Researcher: The nanobody covers a mostly helical patch of alpha-soluble NSF attachment protein, with a short stretch of loop between the helices.

The target sequence is: MDSTLLKYSAKDHFFKAALCHFCVDMLNAKLAVQKYEEMFPAFSDSRECKLVKKLLDAYEEQNVDAYTDSVKEFDSISRLDQWLTTMLPRIKKTIQEDESDLR

The starting nanobody is: QVKLEESGGGLVQAGGSLRLSCAASGSISRIDRIGWFRQAPGKEREFVADILPSNGLTYYADSVKGRFTIYRDNYKNTVYLQMNSLKPEDTAVYYCNARDLDDVKDYWGQGTQVTVSS

This is the structural model for those sequences.
Amino acid sequence: MDSTLLKYSAKDHFFKAALCHFCVDMLNAKLAVQKYEEMFPAFSDSRECKLVKKLLDAYEEQNVDAYTDSVKEFDSISRLDQWLTTMLPRIKKTIQEDESDLR
Amino acid sequence: QVKLEESGGGLVQAGGSLRLSCAASGSISRIDRIGWFRQAPGKEREFVADILPSNGLTYYADSVKGRFTIYRDNYKNTVYLQMNSLKPEDTAVYYCNARDLDDVKDYWGQGTQVTVSS
Repeated sequence: MDSTLLKYSAKDHFFKAALCHFCVDMLNAKLAVQKYEEMFPAFSDSRECKLVKKLLDAYEEQNVDAYTDSVKEFDSISRLDQWLTTMLPRIKKTIQEDESDLR
Repeated sequence: QVKLEESGGGLVQAGGSLRLSCAASGSISRIDRIGWFRQAPGKEREFVADILPSNGLTYYADSVKGRFTIYRDNYKNTVYLQMNSLKPEDTAVYYCNARDLDDVKDYWGQGTQVTVSS
């Protein structure tokens, strides 16, 4: 099933699924992206996959400004839908919370 | 907090023109994009056009490209939608939308009815 419409649907589903994993935990999101790239190689070149990777990098560095800038860049080309405007701030908030203390 | 007030809707014959206005007030310096959506009876709200205040770039839905023009007046903090060559399919409630991407928040106006008769 390689129609252009099916490729758009699959790409969008992988994108949102990766963000759902991200809401749970960053490592799950990294693993999900790797899995989706193996299942659907065209996902690797998508703007959606590139955004998820930028968000993961920003999250790992605890860089709220890089996270916000990546979201703004994506939105300027492809307007975020309402689902994304709900989920992306949820993930961003977890960067802004204090890290647990060292043990 | 951003407040949006639409005006300019009405009844027009097919092939006609209307200009919608959206006046923005409040914390308007935080607006990353502002524009228009529409919702026809029984359908989901759909994107029409918007403009990014930071660079002036404009974006259009394919269904309105070439017929609608979005522009702003910085002095009045007002965004306009010039709608030409109107079709019955353009009949909808038109909503102004402003987006703040720092807080990832959308602001909506109350809507203005546009009715295009055949």

What does that surface offer?

Modeller: The target presents charged Lys72 and Asp75 beside Ser76, then Arg79 and Leu80 in the loop, and Thr85, Leu88 and Pro89 beyond. All structures and outcomes here are computed, and none is measured. Numbering is sequential along each chain. Each mutant is compared with the template, the best design so far.

Researcher: Take D50E. The binder's Asp50, in CDR2, forms a salt bridge with target Arg79.

Modeller: It ranks worse, with no reliable pose to inspect. The charge is unchanged, so the bridge may depend on aspartate's shorter reach.

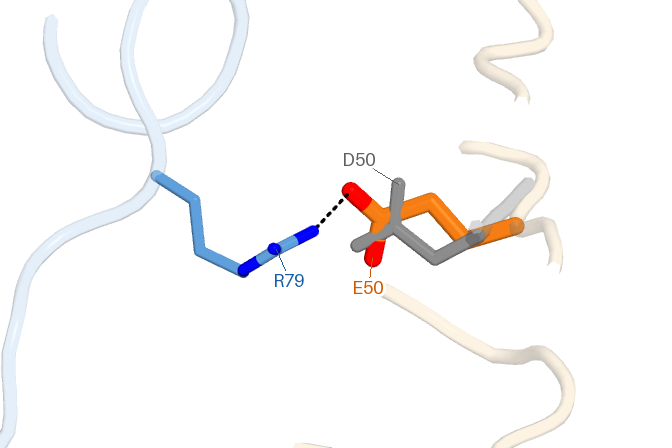
D50E beside Arg79, with the old side chain gray, the new one orange and target residues blue. Throughout, dashed lines are the polar contacts of just the one model drawn; a bond that most other predictions lack is treated as absent in the text.

Researcher: What about D32E with L52W? Asp32 in CDR1 pairs with target Lys72, and Leu52 in CDR2 rests against target Ser76.

Modeller: Predicted affinity decreases, and the binder's placement is uncertain. Both swaps enlarge a side chain, so either could crowd the helix.

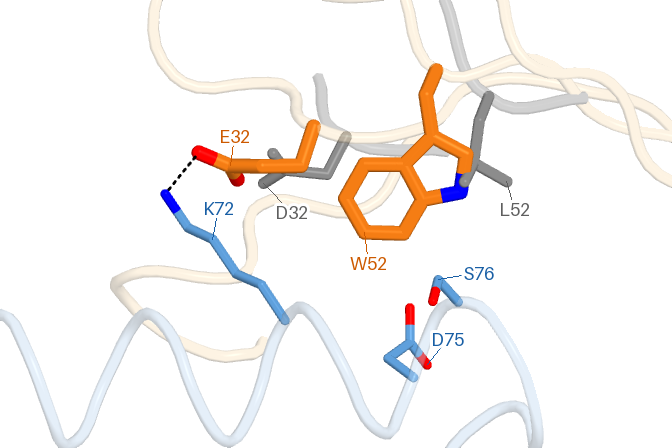
D32E and L52W near target Lys72, Asp75 and Ser76.

Researcher: And R33P with L101G? Arg33 in CDR1 forms a salt bridge and a backbone hydrogen bond with target Asp75, and lies against Arg79 despite their like charges. Leu101 in CDR3 touches target Lys72 and Asp75.

Modeller: The pair is computed to be unfavorable, with no dependable pose. Proline cannot supply those bonds and glycine has no side chain to pack, so either loss might matter.

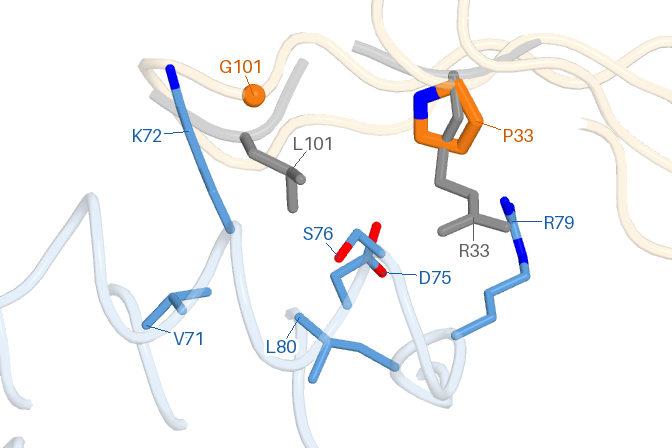
R33P and L101G overlaid on the template's pose, near target Lys72, Asp75 and Arg79.

Researcher: How do R33H and L101Y fare at those same Asp75 and Lys72 contacts?

Modeller: This mutant ranks worse, and its contacts are unresolved. Histidine is shorter than arginine and usually neutral, while tyrosine needs more room than leucine. Their effects can't be separated.

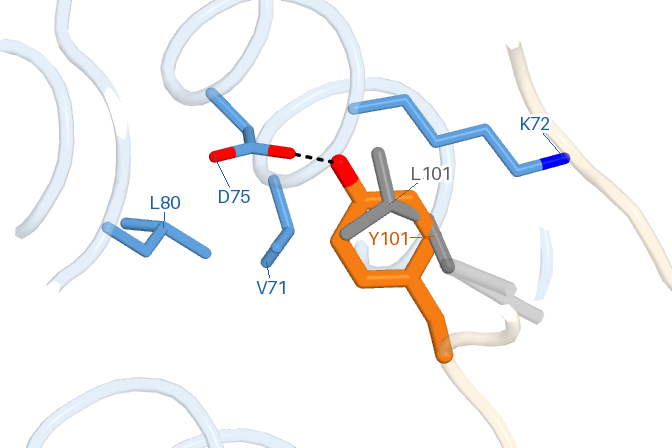
L101Y near target Val71, Lys72, Asp75 and Leu80.

Researcher: What does R33S do alone, replacing the arginine that holds target Asp75?

Modeller: It is predicted to be damaging, and no convincing complex emerges. This isolates position 33, where serine probably lacks the reach and charge that Asp75 calls for.

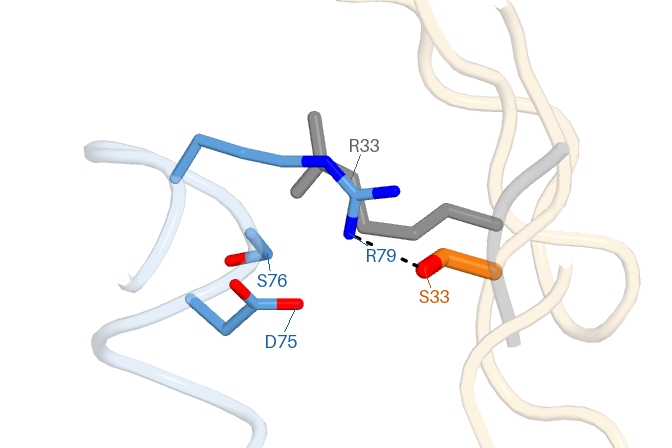
R33S beside target Asp75, Ser76 and Arg79.

Researcher: Consider L101K with D106L, both in CDR3. Leu101 leans on target Lys72 and Asp75, while Asp106 only grazes Arg79 and Thr85.

Modeller: Predicted affinity decreases, without a trustworthy pose. A positive charge beside Lys72 could be responsible, as could losing a negative one near Arg79.

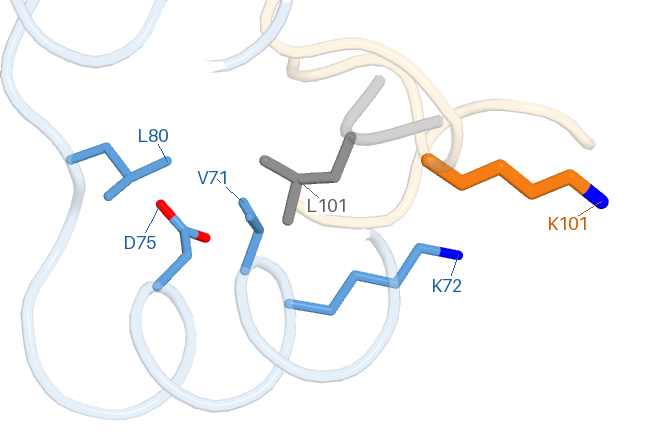
L101K overlaid on the template's pose, near target Val71, Lys72, Asp75 and Leu80.

Researcher: What of R33N with Y59F? Arg33 pairs with target Asp75, and Tyr59 in CDR2 hydrogen bonds to the backbone of target Ser76.

Modeller: Together they are computed to be unfavorable, and the docking is unclear. Phenylalanine lacks the bonding hydroxyl, but losing Arg33 could be explanation enough.

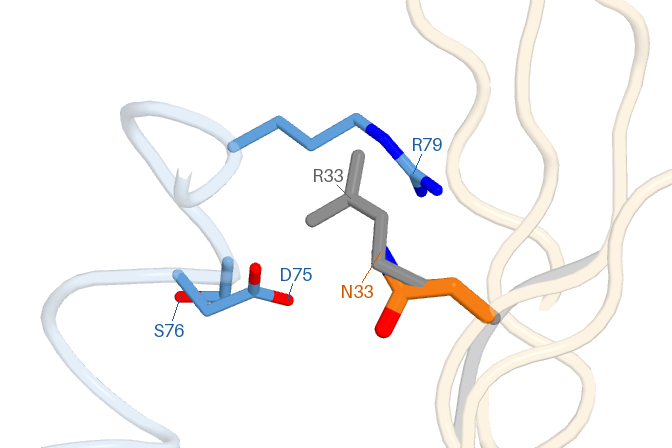
R33N overlaid on the template's pose, beside target Asp75, Ser76 and Arg79.

Researcher: How about R99M and D102S in CDR3? Arg99 forms a salt bridge with target Asp75, lies along Arg79 and Leu80, and hydrogen bonds to Leu80's backbone. Asp102 pairs with target Lys72, and its backbone bonds to Lys92.

Modeller: The mutant ranks worse and has no settled pose. Both swaps remove a charge used in a salt bridge, a likely cost that I can't apportion.

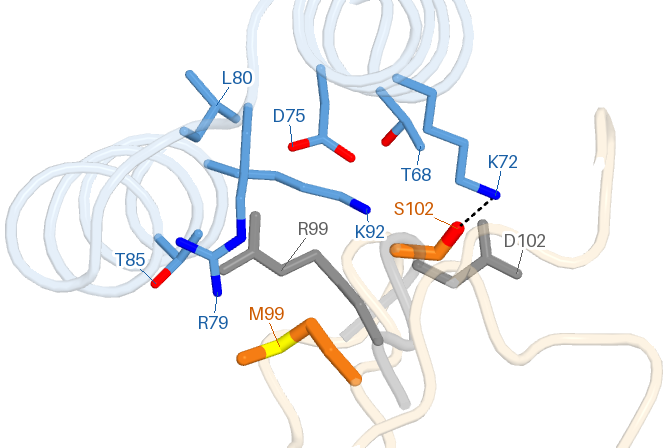
R99M and D102S near target Lys72, Asp75, Arg79, Leu80 and Lys92.

Researcher: And R33I alone, where arginine meets target Asp75 and Arg79?

Modeller: That is predicted to be damaging, with the pose in doubt. Isoleucine offers hydrocarbon surface but no side-chain bond to Asp75. As with serine, the missing charged group seems to matter.

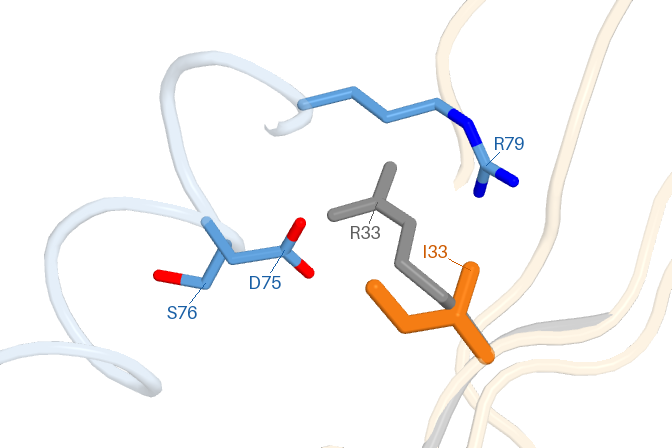
R33I overlaid on the template's pose, beside target Asp75, Ser76 and Arg79.

Researcher: Take N97D with D103M, both in CDR3. Asn97 hydrogen bonds to target Arg79, and Asp103 just brushes target Pro89.

Modeller: They rank worse, and no reliable contacts emerge. An aspartate might seem to suit Arg79, so the starting contacts don't explain this result.

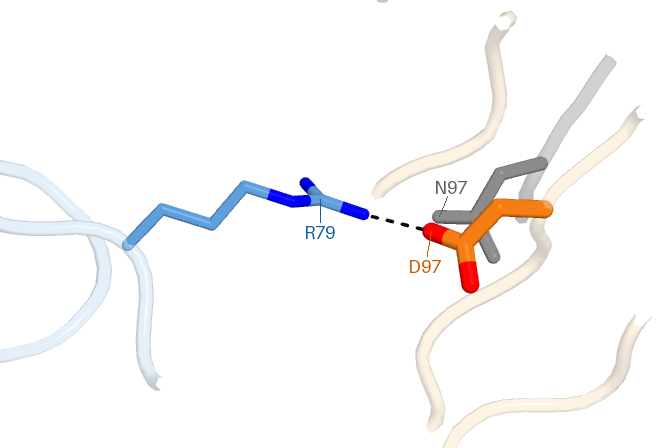
N97D beside target Arg79.

Researcher: What happens with R33N and R99A, replacing both arginines that pair with target Asp75?

Modeller: Predicted affinity decreases, and the binder has no well-defined position. Their like-charge proximity to Arg79 would go, but so would their salt bridges, which plausibly matter more.

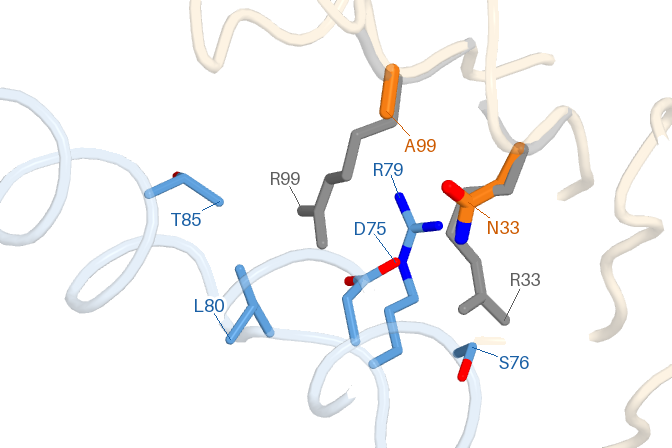
R33N and R99A overlaid on the template's pose, near target Asp75, Arg79 and Leu80.

Researcher: What about D103R with V104F? Asp103 has that faint contact with target Pro89, and Val104, its CDR3 neighbor, sits against Thr85 and Pro89.

Modeller: This mutant ranks far better and becomes the template. Phe104 nestles against target Val71, Leu88 and Pro89, while Arg103 makes no lasting target contact. The larger ring probably covers this hydrophobic patch more fully, though neither swap is tested alone.

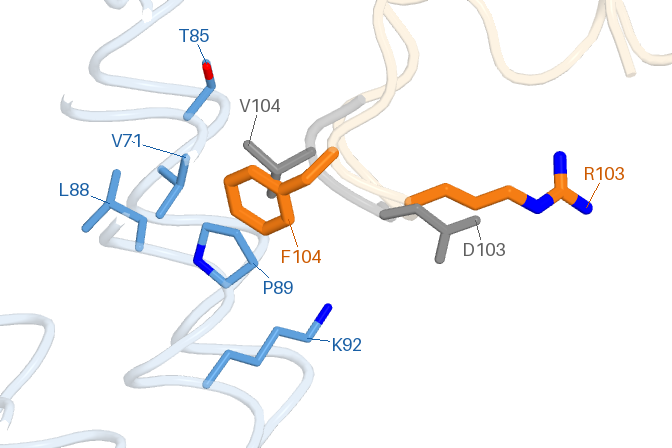
D103R and V104F near target Val71, Thr85, Leu88, Pro89 and Lys92.

Researcher: On that template, how do D50Q and Y59N fare? Asp50 pairs with target Arg79, and Tyr59 bonds to Ser76's backbone.

Modeller: They are computed to be strongly unfavorable, leaving no credible pose. Glutamine both lengthens and neutralizes position 50, which fits a need for aspartate, but Y59N may contribute.

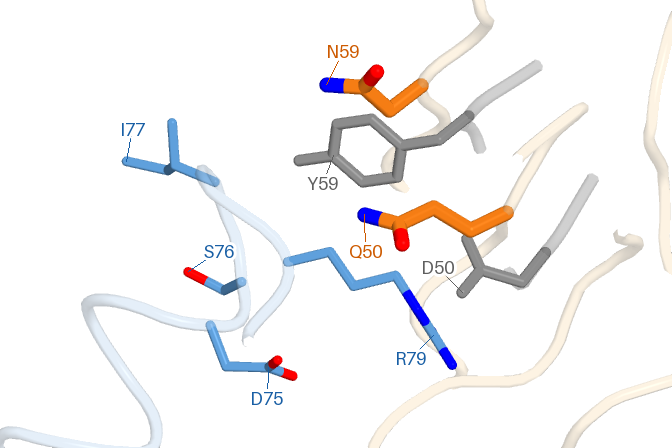
D50Q and Y59N near target Asp75, Ser76, Ile77 and Arg79.

Researcher: And Y59P with N97V? Tyr59 and Asn97 hydrogen bond to target Ser76 and Arg79, respectively.

Modeller: Predicted affinity increases, so both swaps join the template. Pro59 has no steady target contact, Val97 only skims Arg79, and a salt bridge that binder Asp106 makes with Arg79 in the previous template disappears. The contacts don't explain the gain, but those hydrogen bonds appear dispensable here.

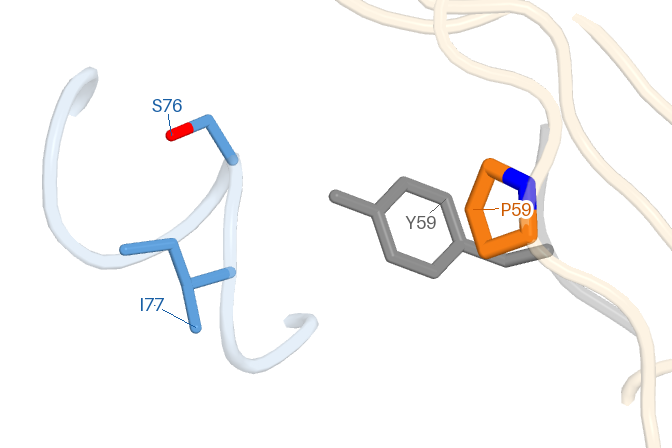
Y59P near target Ser76 and Ile77.

Researcher: Consider D32E with R99F. Asp32 lies against target Lys72 in a salt bridge, and Arg99 engages Asp75, Arg79 and Leu80.

Modeller: The mutant ranks far worse, with no dependable pose. Phenylalanine cannot reproduce arginine's salt bridge or side-chain hydrogen bonds, a plausible cause, although the longer acid at 32 could also hurt.

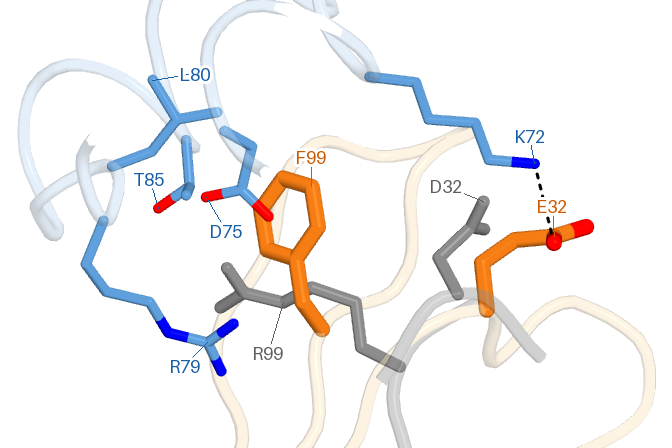
D32E and R99F near target Lys72, Asp75, Arg79 and Leu80.

Researcher: What does L52I do, where leucine rests against target Ser76?

Modeller: It is predicted to be advantageous and is carried forward. Ile52 touches the same serine. Its different branching may fit more snugly, but the contacts show no clear reason.

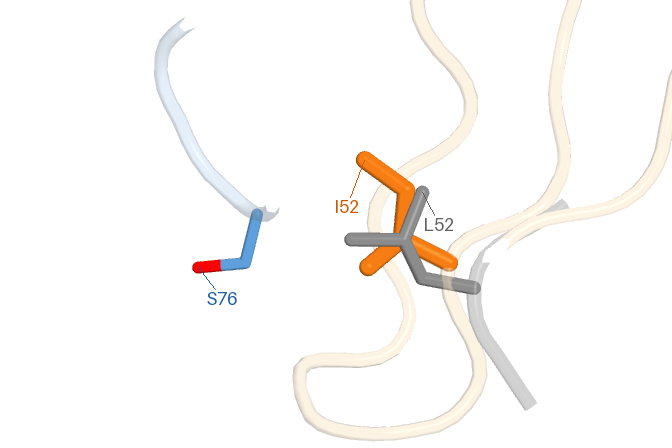
L52I beside target Ser76.

Researcher: Which design is best overall?

Modeller: The one carrying L52I, Y59P, N97V, D103R and V104F, which ranks far better than the start and has a confidently predicted interface.

Its sequence is: QVKLEESGGGLVQAGGSLRLSCAASGSISRIDRIGWFRQAPGKEREFVADIIPSNGLTPYADSVKGRFTIYRDNYKNTVYLQMNSLKPEDTAVYYCVARDLDRFKDYWGQGTQVTVSS

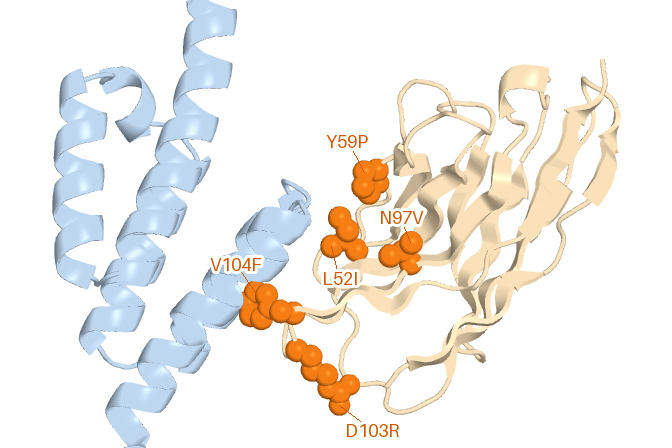
The final complex, with the target pale blue, the binder pale orange and side chains that differ from the start as orange spheres.

Researcher: What does this target want from a binder?

Modeller: The predictions favor matched charges flanked by nonpolar packing. Binder Arg33 and Arg99 pair with target Asp75, Asp50 with Arg79, and Asp32 and Asp102 with Lys72. Single swaps support Arg33 and Asp50 directly, while the evidence for the others comes from paired swaps.

Around that core, the favored design has aromatic Phe104 against target Val71, Leu88 and Pro89, Leu101 along Val71, Lys72 and Asp75, and Phe37 against Arg79. At target Ser76, it uses compact, nonpolar Ile52 and a backbone hydrogen bond from Asn55. Positions 59 and 97 can do without their original hydrogen bonds.

The predictions argue against replacing the paired arginines, removing the paired acids, or lengthening Asp50, even with its charge preserved.